Q: A tryptophan on one of the target's helices stands out at this site, among phenylalanines, leucines and a tyrosine. The target is an IrrE N-terminal-like domain-containing protein, possibly just one domain of it, and the design is a 66-residue minibinder.

Target: MDLDKIAELFGVRVAETKDLHPDHHGMYIHHRRLILLRAGLDGWNYRSIFAHELAHAFYRDEVHGDTRAEKRANQWAAQLLISKDEYRAAELLHGPHPGAIAHELGVTPDVVKTWCDIFMRATIR

Starting binder: MTLFEELVVTLKAPLGAHLRFKGRPDPTDEQVAKILNVLKARGKYNPDTGIDTAPPEELVEALENQ

Predicted complex (target, then binder):
Amino acid sequence: MDLDKIAELFGVRVAETKDLHPDHHGMYIHHRRLILLRAGLDGWNYRSIFAHELAHAFYRDEVHGDTRAEKRANQWAAQLLISKDEYRAAELLHGPHPGAIAHELGVTPDVVKTWCDIFMRATIR
Amino acid sequence: MTLFEELVVTLKAPLGAHLRFKGRPDPTDEQVAKILNVLKARGKYNPDTGIDTAPPEELVEALENQ
């Protein structure tokens, strides 16, 4: 998965900054076609947050604090970053433990939990 | 690999993520190629300036109208 190529396909620039609001690790500015990421993120936070902001570019989100848009972005990012085969291999290796699976897959535990929630909903339905 | 084929591969992942969230199978390369051609015909696809993605319903609608 090459997030930089996906950003390029979307016509979106990516920049790192120290000037983000303390509550935000990233943001997407649609009228500038720009993703901002907090400088100094570790690799798995970087990857997870970049995918989250790419979701906002994909869906053309323009409103900060929109809970539905944030949930959709988390769900899309989880499905982008984790395939079913990758999850299954990590679960076989580490057991059904989100932290260990997240470490294996190079994403945050919240991304793994989101992925699992989607799977549980698909299984019930 | 041609430029068009690279775009098919690259768009496949974003579309797959949207479809898996909705419980649908990943798109085939042929399905993605048809979507790119629809976007190109609508003026939504320009390899020199990037692609201006449409809302997911339009992308999925183009896929379903094949």
């Amino acid at each position: 998965m090459d997030l930089d190529k996906i950003a390029e396909l979307f016509g979106v620039r990516v920049a790192e900054t120290k000037d983000l609001h303390p509550d935000h690790h990233g943001m997407y500015i649609h009228h500038r076609r720009l993703i901002l990421l907090r400088a100094g993120l570790d690799g798995w936070n970087y990857r997870s947050i970049f995918a989250h902001e790419l979701a906002h570019a994909f869906y053309r989100d323009e409103v900060h604090g929109d809970t539905r848009a944030e949930k959709r972005a988390n769900q899309w990012a989880a499905q982008l970053l984790i395939s079913k085969d990758e999850y299954r291999a990590a679960e076989l290796l580490h057991g059904p433990h989100p932290g260990a699976i997240a470490h294996e897959l190079g994403v945050t535990p919240d991304v793994v939990k989101t992925w699992c929630d989607i799977f549980m909903r698909a299984t019930i339905r | 690999m041609t430029l068009f084929e690279e775009l098919v591969v690259t768009l496949k992942a974003p579309l797959g993520a949207h479809l898996r969230f909705k419980g649908r199978p990943d798109p085939t390369d042929e399905q993605v190629a048809k979507i790119l051609n629809v976007l190109k015909a609508r003026g939504k696809y320009n390899p020199d300036t990037g692609i201006d993605t449409a809302p997911p319903e339009e992308l999925v609608e183009a896929l379903e109208n094949q």

How do the two fit together?

A: Every structure and effect described here comes from a computed prediction of the interface, and none is measured. The binder's first helix lies across that tryptophan, W76, and the target's I6, L9, F10, F58 and Y59. A binder loop runs past target L9 and R60, and the third helix meets target F58 and Y59. Each trial is compared with the incumbent, the best design so far.

Q: What does T10L do in the binder's first helix?

A: Computed binding stays about level. Binder T10 rests against target K5, I6 and L9, whereas leucine keeps K5 and L9 but loses I6. A backbone hydrogen bond between binder T53 and target R60 also disappears. A more hydrophobic side chain seems to offer no net advantage here, and threonine stays.

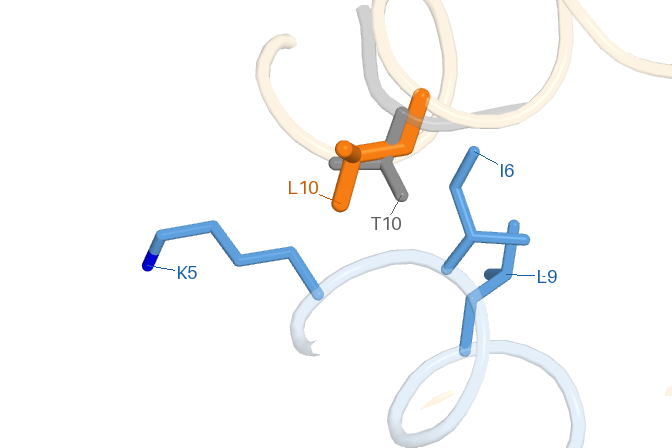
T10L beside target K5, I6 and L9, with the old side chain in gray, the new one in orange and target residues in blue. Each close-up shows one of several predicted models, with close polar atoms joined by dashes; a bond that most other predictions lack is treated as absent in the text.

Q: And F21I, farther along that helix?

A: It is predicted to improve binding. The phenylalanine contacts target Q75, while isoleucine reaches both Q75 and W76. The smaller, branched side chain probably fits against the tryptophan more readily than a rigid ring does. The F21I variant becomes the incumbent.

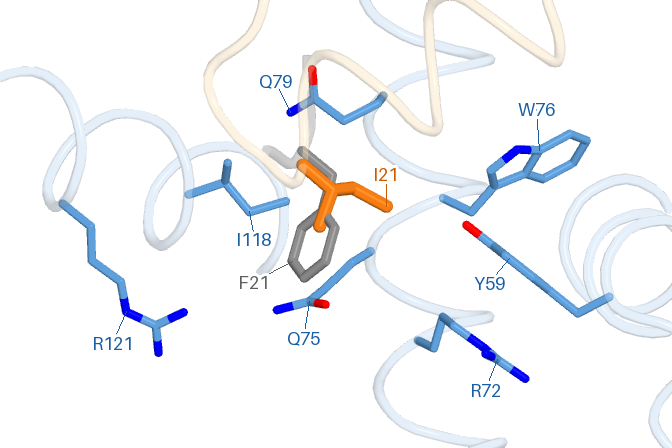
F21I among target residues including Y59, R72, Q75, W76 and Q79.

Q: How does P14W/A17L/I51Y fare?

A: Predicted affinity is far lower. In the incumbent, binder P14 nestles among target I6, F10, F58 and W76, binder A17 sits against target W76, Q79 and L80, and the loop's I51 only grazes target L9 and F10. The variant cannot be placed reliably, so its contacts are unknown. Each substitution adds bulk, which makes crowding plausible, but none can be blamed individually.

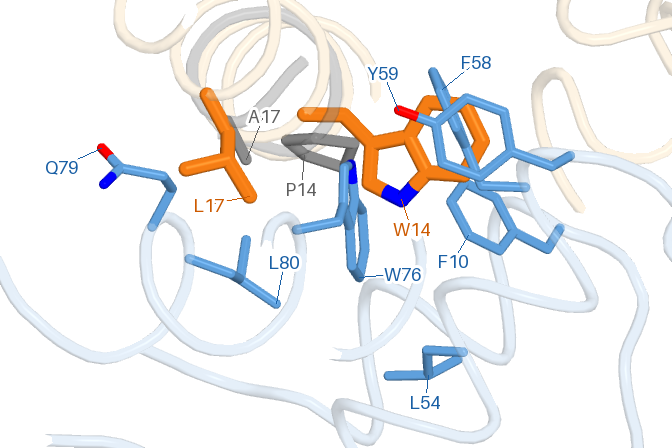
P14W and A17L laid onto the earlier design's pose, near target F10, F58, W76, Q79 and L80.

Q: What about P14I/T53V?

A: There is little change in computed binding, so the incumbent stands. Isoleucine keeps the proline's hydrophobic partners and its backbone hydrogen bond to target W76. In the loop, valine retains the threonine's contacts with target F10 and R60 and adds F58. Salt bridges also form from binder E6 to target K5 and from binder D52 to target R60. These additions bring no evident benefit, so more contacts need not mean a better design.

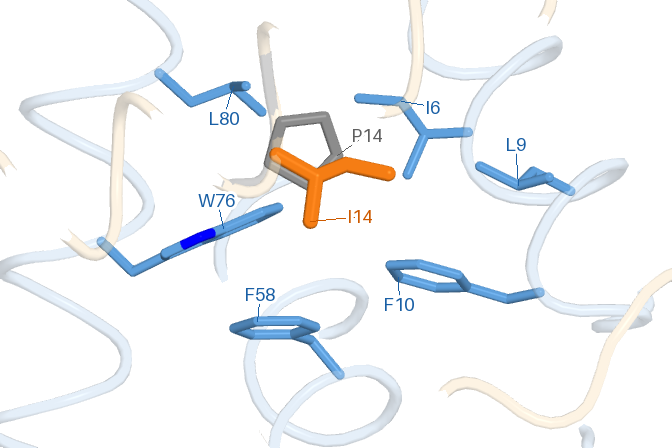
P14I surrounded by target I6, L9, F10, F58, W76 and L80.

Q: What happens with A17V/I51L?

A: Computed binding goes down. Valine has the same target neighbours as alanine, W76, Q79 and L80, while leucine at binder position 51 makes no lasting contact. The binder shifts, bringing its A54 to target L9 and its P56 and L59 to target F10. Meanwhile binder P14 leaves target F58, and binder R20 loses its packing and its hydrogen bond to the backbone of target Q79. Valine's branching may push the helix out of place, though the loop substitution could also contribute.

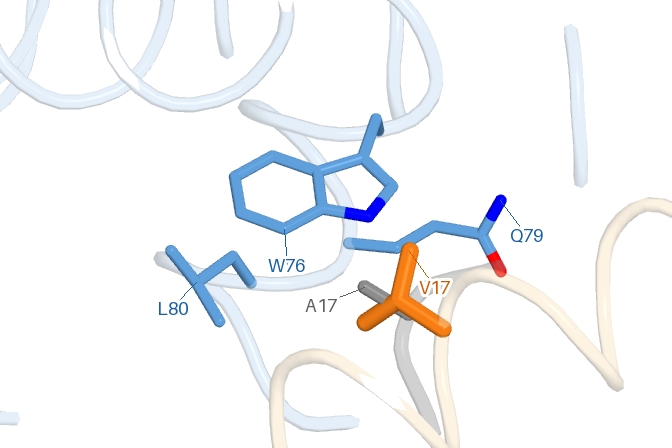
A17V facing target W76, Q79 and L80.

Q: What is the effect of L7H?

A: It is predicted to impair binding severely. Binder L7, in the first helix, only brushes target L9, and the histidine variant has no dependable bound arrangement. So faint a contact does not explain so large a loss. The incumbent keeps its leucine.

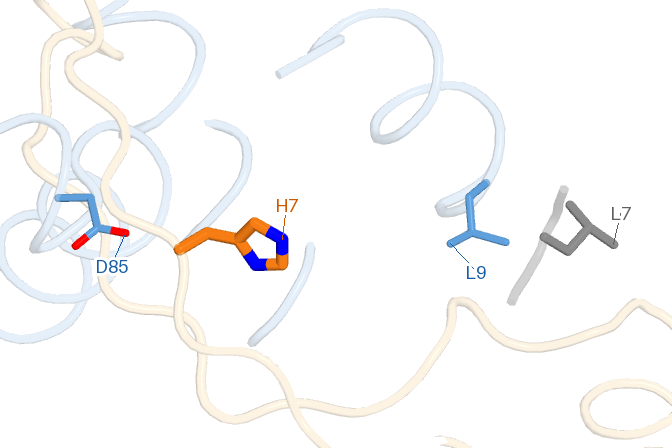
L7H overlaid on the earlier design's pose, with target L9 and D85.

Q: And the pair T10W/R20S?

A: Computed binding drops steeply. Binder T10 normally lies against target K5, I6 and L9, and binder R20 hydrogen bonds to both the side chain and backbone of target Q79. The variant's placement is too uncertain to read new contacts from. Tryptophan may be too large, and serine is probably too short to replace arginine's bonds, but this trial cannot separate the two.

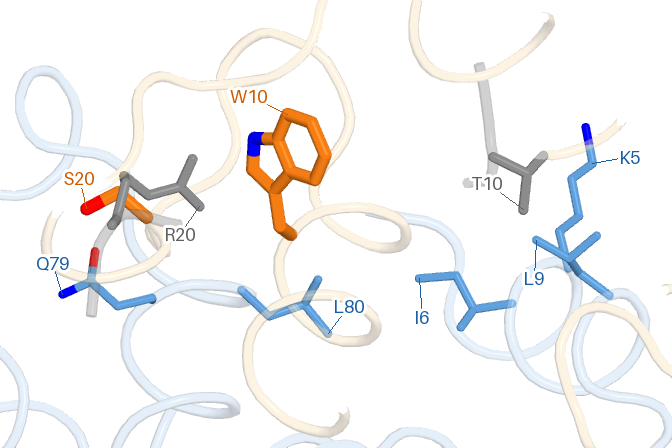
T10W and R20S laid onto the earlier design's pose, beside target K5, I6, L9, Q79 and L80.

Q: Where does E6W/D52V land?

A: Predicted affinity is much higher. Neither glutamate nor tryptophan at binder position 6 holds a steady contact in this comparison. In the loop, binder D52 has a salt bridge with target R33, and valine exchanges that for packing against target L9 and a hydrogen bond between their backbones. Binder I51 also settles against target G11.

A nonpolar side chain plausibly helps the loop lie along the target's leucine, although the substitutions arrive together and neither can take sole credit. Both join F21I in the incumbent.

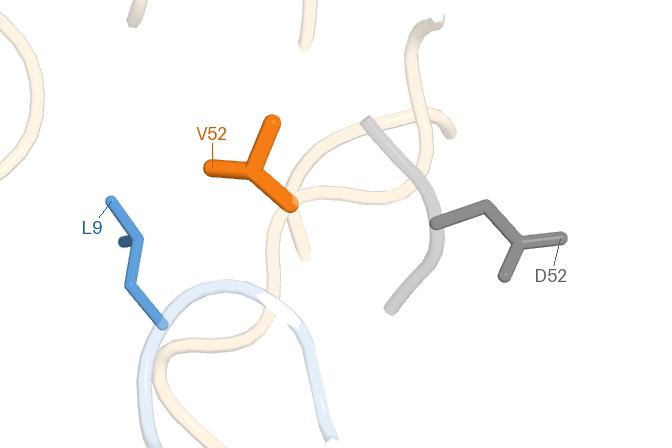
D52V next to target L9, with the old binder laid onto the new pose.

Q: What does H18Q do in the first helix?

A: It sends computed binding sharply down. Binder H18 lies against target F58 and Y59 and hydrogen bonds to Y59, and glutamine does all the same things, so the contacts alone do not explain the result. One inference is that histidine's flat ring suits these aromatic neighbours better than a flexible amide does. Histidine stays.

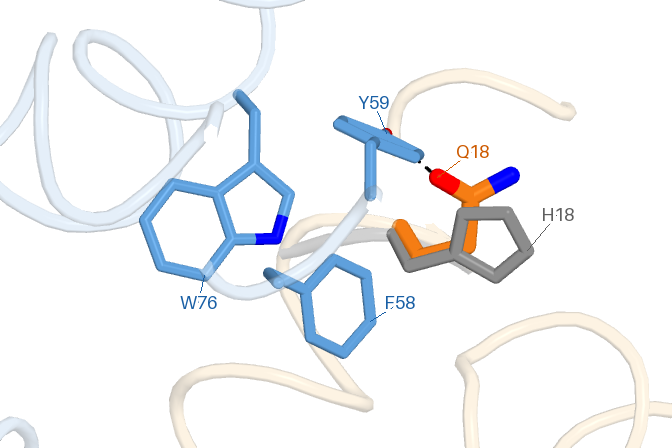
H18Q with target F58, Y59 and W76.

Q: And P56M, in the third helix?

A: This is predicted to impair binding greatly. Binder P56 touches target F58 and Y59, whereas methionine touches F10 and F58. Binder L59 also loses target F58, and the backbone hydrogen bond between binder T53 and target R60 goes. Proline restricts the backbone, so it may hold the helix and the preceding loop in a shape that methionine cannot maintain.

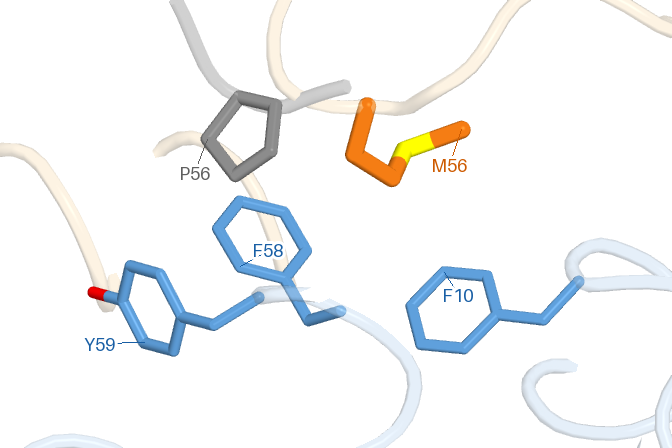
P56M beside target F10, F58 and Y59.

Q: How does P14V/I51V compare with the incumbent?

A: Its predicted affinity is lower. Valine at binder position 14 preserves the proline's contacts, including the backbone hydrogen bond to target W76. At position 51, the shorter valine no longer reaches target G11. Binder T10 also parts from target K5, and binder L59 from target F58. The packing seems to loosen, and either substitution could be responsible.

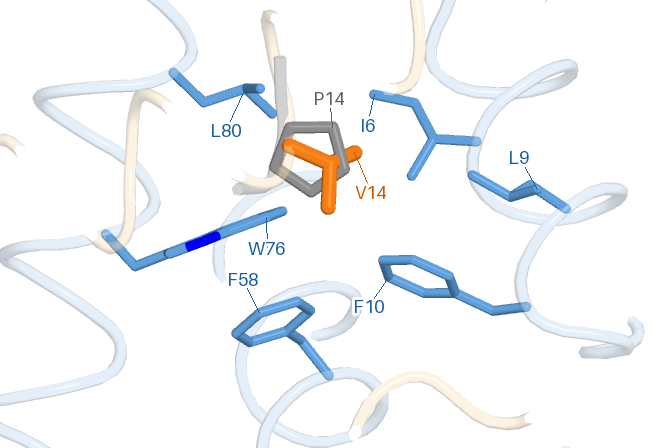
P14V among target I6, L9, F10, F58, W76 and L80.

Q: What comes of A13L/P14F?

A: Computed binding falls a long way. In the incumbent, binder A13 touches target M1, and binder P14 occupies the hydrophobic patch around target W76. No trustworthy complex emerges for the variant. As in the trial containing P14W, a large ring may not fit at position 14, but both trials include other substitutions.

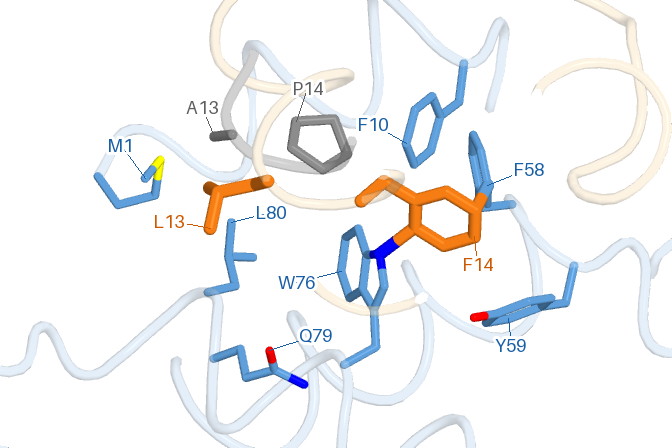
A13L and P14F with target residues including M1, F10, F58 and W76.

Q: What about W6E/L7H/E64D?

A: Computed binding goes up, and this variant becomes the incumbent. Binder W6 has no steady partner, while the restored glutamate forms a salt bridge with target K5. Histidine at position 7 skims target L9 as leucine does, and position 64, in the third helix, makes no lasting target contact with either side chain.

The charge pair is a plausible contributor, though it is not isolated. L7H, so costly in the earlier prediction, is accommodated here, which suggests that its effect depends on the surrounding sequence.

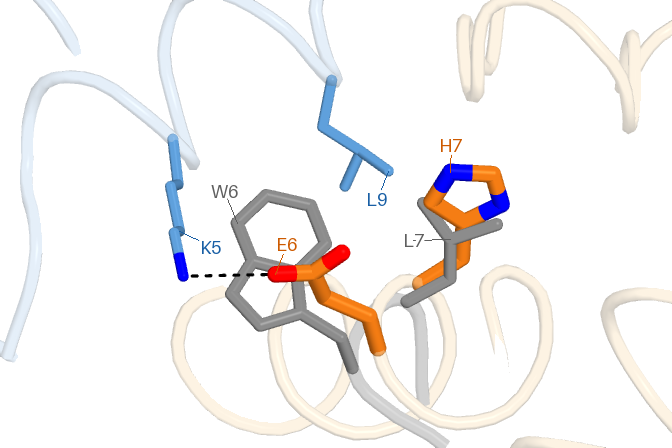
W6E and L7H near target K5 and L9.

Q: What does G50Y do in the loop?

A: Predicted affinity is much lower. Binder G50 makes only glancing contact with target L9, and with tyrosine the binder finds no reliable position. Glycine can adopt backbone angles that other residues disfavor, so the loop may need that freedom, or it may simply lack room for a ring.

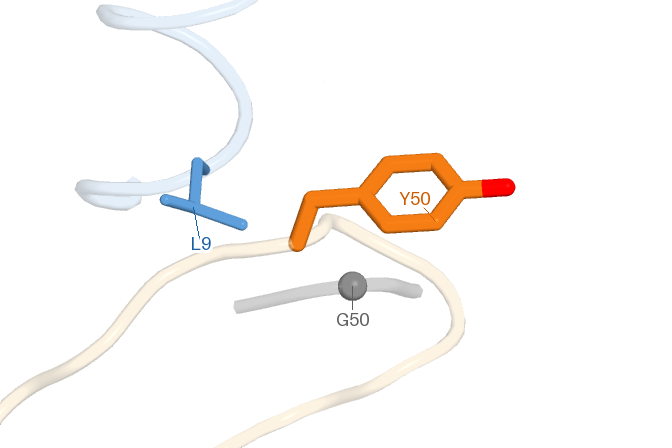
G50Y set onto the earlier design's pose, next to target L9.

Q: And E6D/P14M/A17M?

A: Together they are predicted to impair binding heavily. Aspartate keeps the salt bridge to target K5 and also packs against it. Both methionines keep the old contacts, with binder M14 adding target L9 and binder M17 adding a backbone hydrogen bond to target Q79. Binder H7 now rests on target L9, while binder R20 gains target F119 but loses its bond to the Q79 backbone. These contacts do not readily explain the size of the loss, though long, flexible side chains may be costly to fit where compact ones sat.

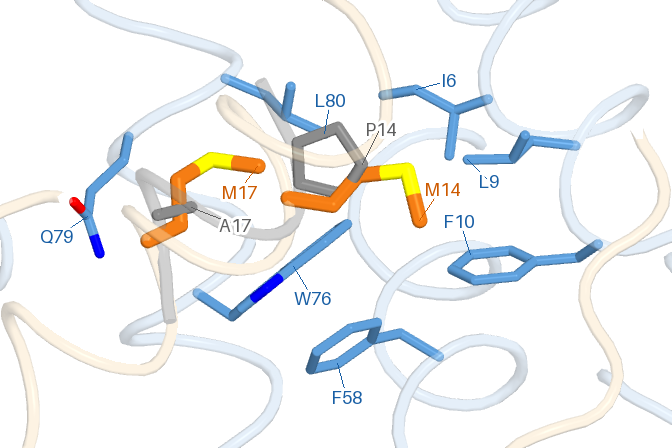
P14M and A17M among target I6, L9, F10, F58, W76, Q79 and L80.

Q: How does I21T turn out?

A: Predicted affinity is essentially unchanged. Isoleucine contacts target Q75 and W76, and threonine contacts Q75 and Q79. Touching W76 from here therefore seems dispensable, and the earlier gain over phenylalanine may owe more to the compact, branched shape that isoleucine and threonine share. The incumbent keeps I21.

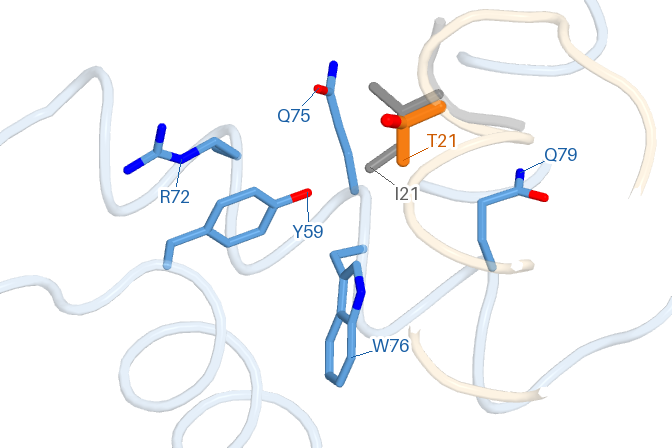
I21T with target Y59, R72, Q75, W76 and Q79.

Q: Which design ranks highest overall?

A: It is the one carrying L7H/F21I/D52V/E64D relative to the start. Its computed binding is far stronger than the starting binder's, and its interface is predicted with confidence.

Final binder: MTLFEEHVVTLKAPLGAHLRIKGRPDPTDEQVAKILNVLKARGKYNPDTGIVTAPPEELVEALDNQ

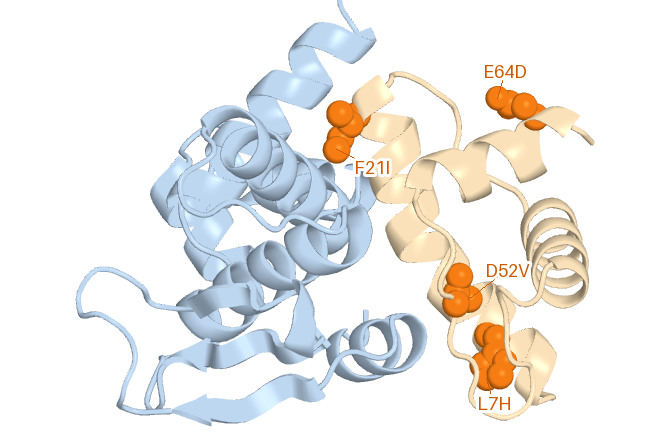
The whole final complex, with the target in pale blue, the binder in pale orange and side chains that differ from the start as orange spheres.

Q: What does this target want from a binder?

A: The predictions favor a first helix with compact side chains facing the hydrophobic patch around target F10, F58 and W76. That means proline at binder position 14, with isoleucine tolerated alongside T53V, and alanine at 13 and 17. They favor histidine at 18 against target F58 and Y59, and isoleucine or threonine at 21. Polar contacts flank this patch in the best design, from binder E6 to target K5 and from binder R20 to target Q79.

In the loop, the favored design keeps G50 and I51 and lays V52 along target L9, backbone to backbone. Binder P56 and L59 then cover target F58 from the third helix.

The predictions argue against glutamine at 18, tyrosine at 50 and methionine at 56, each tested alone. From combined substitutions, they also caution against aromatic or long side chains at 13, 14 and 17, tryptophan at 10 and shortening R20.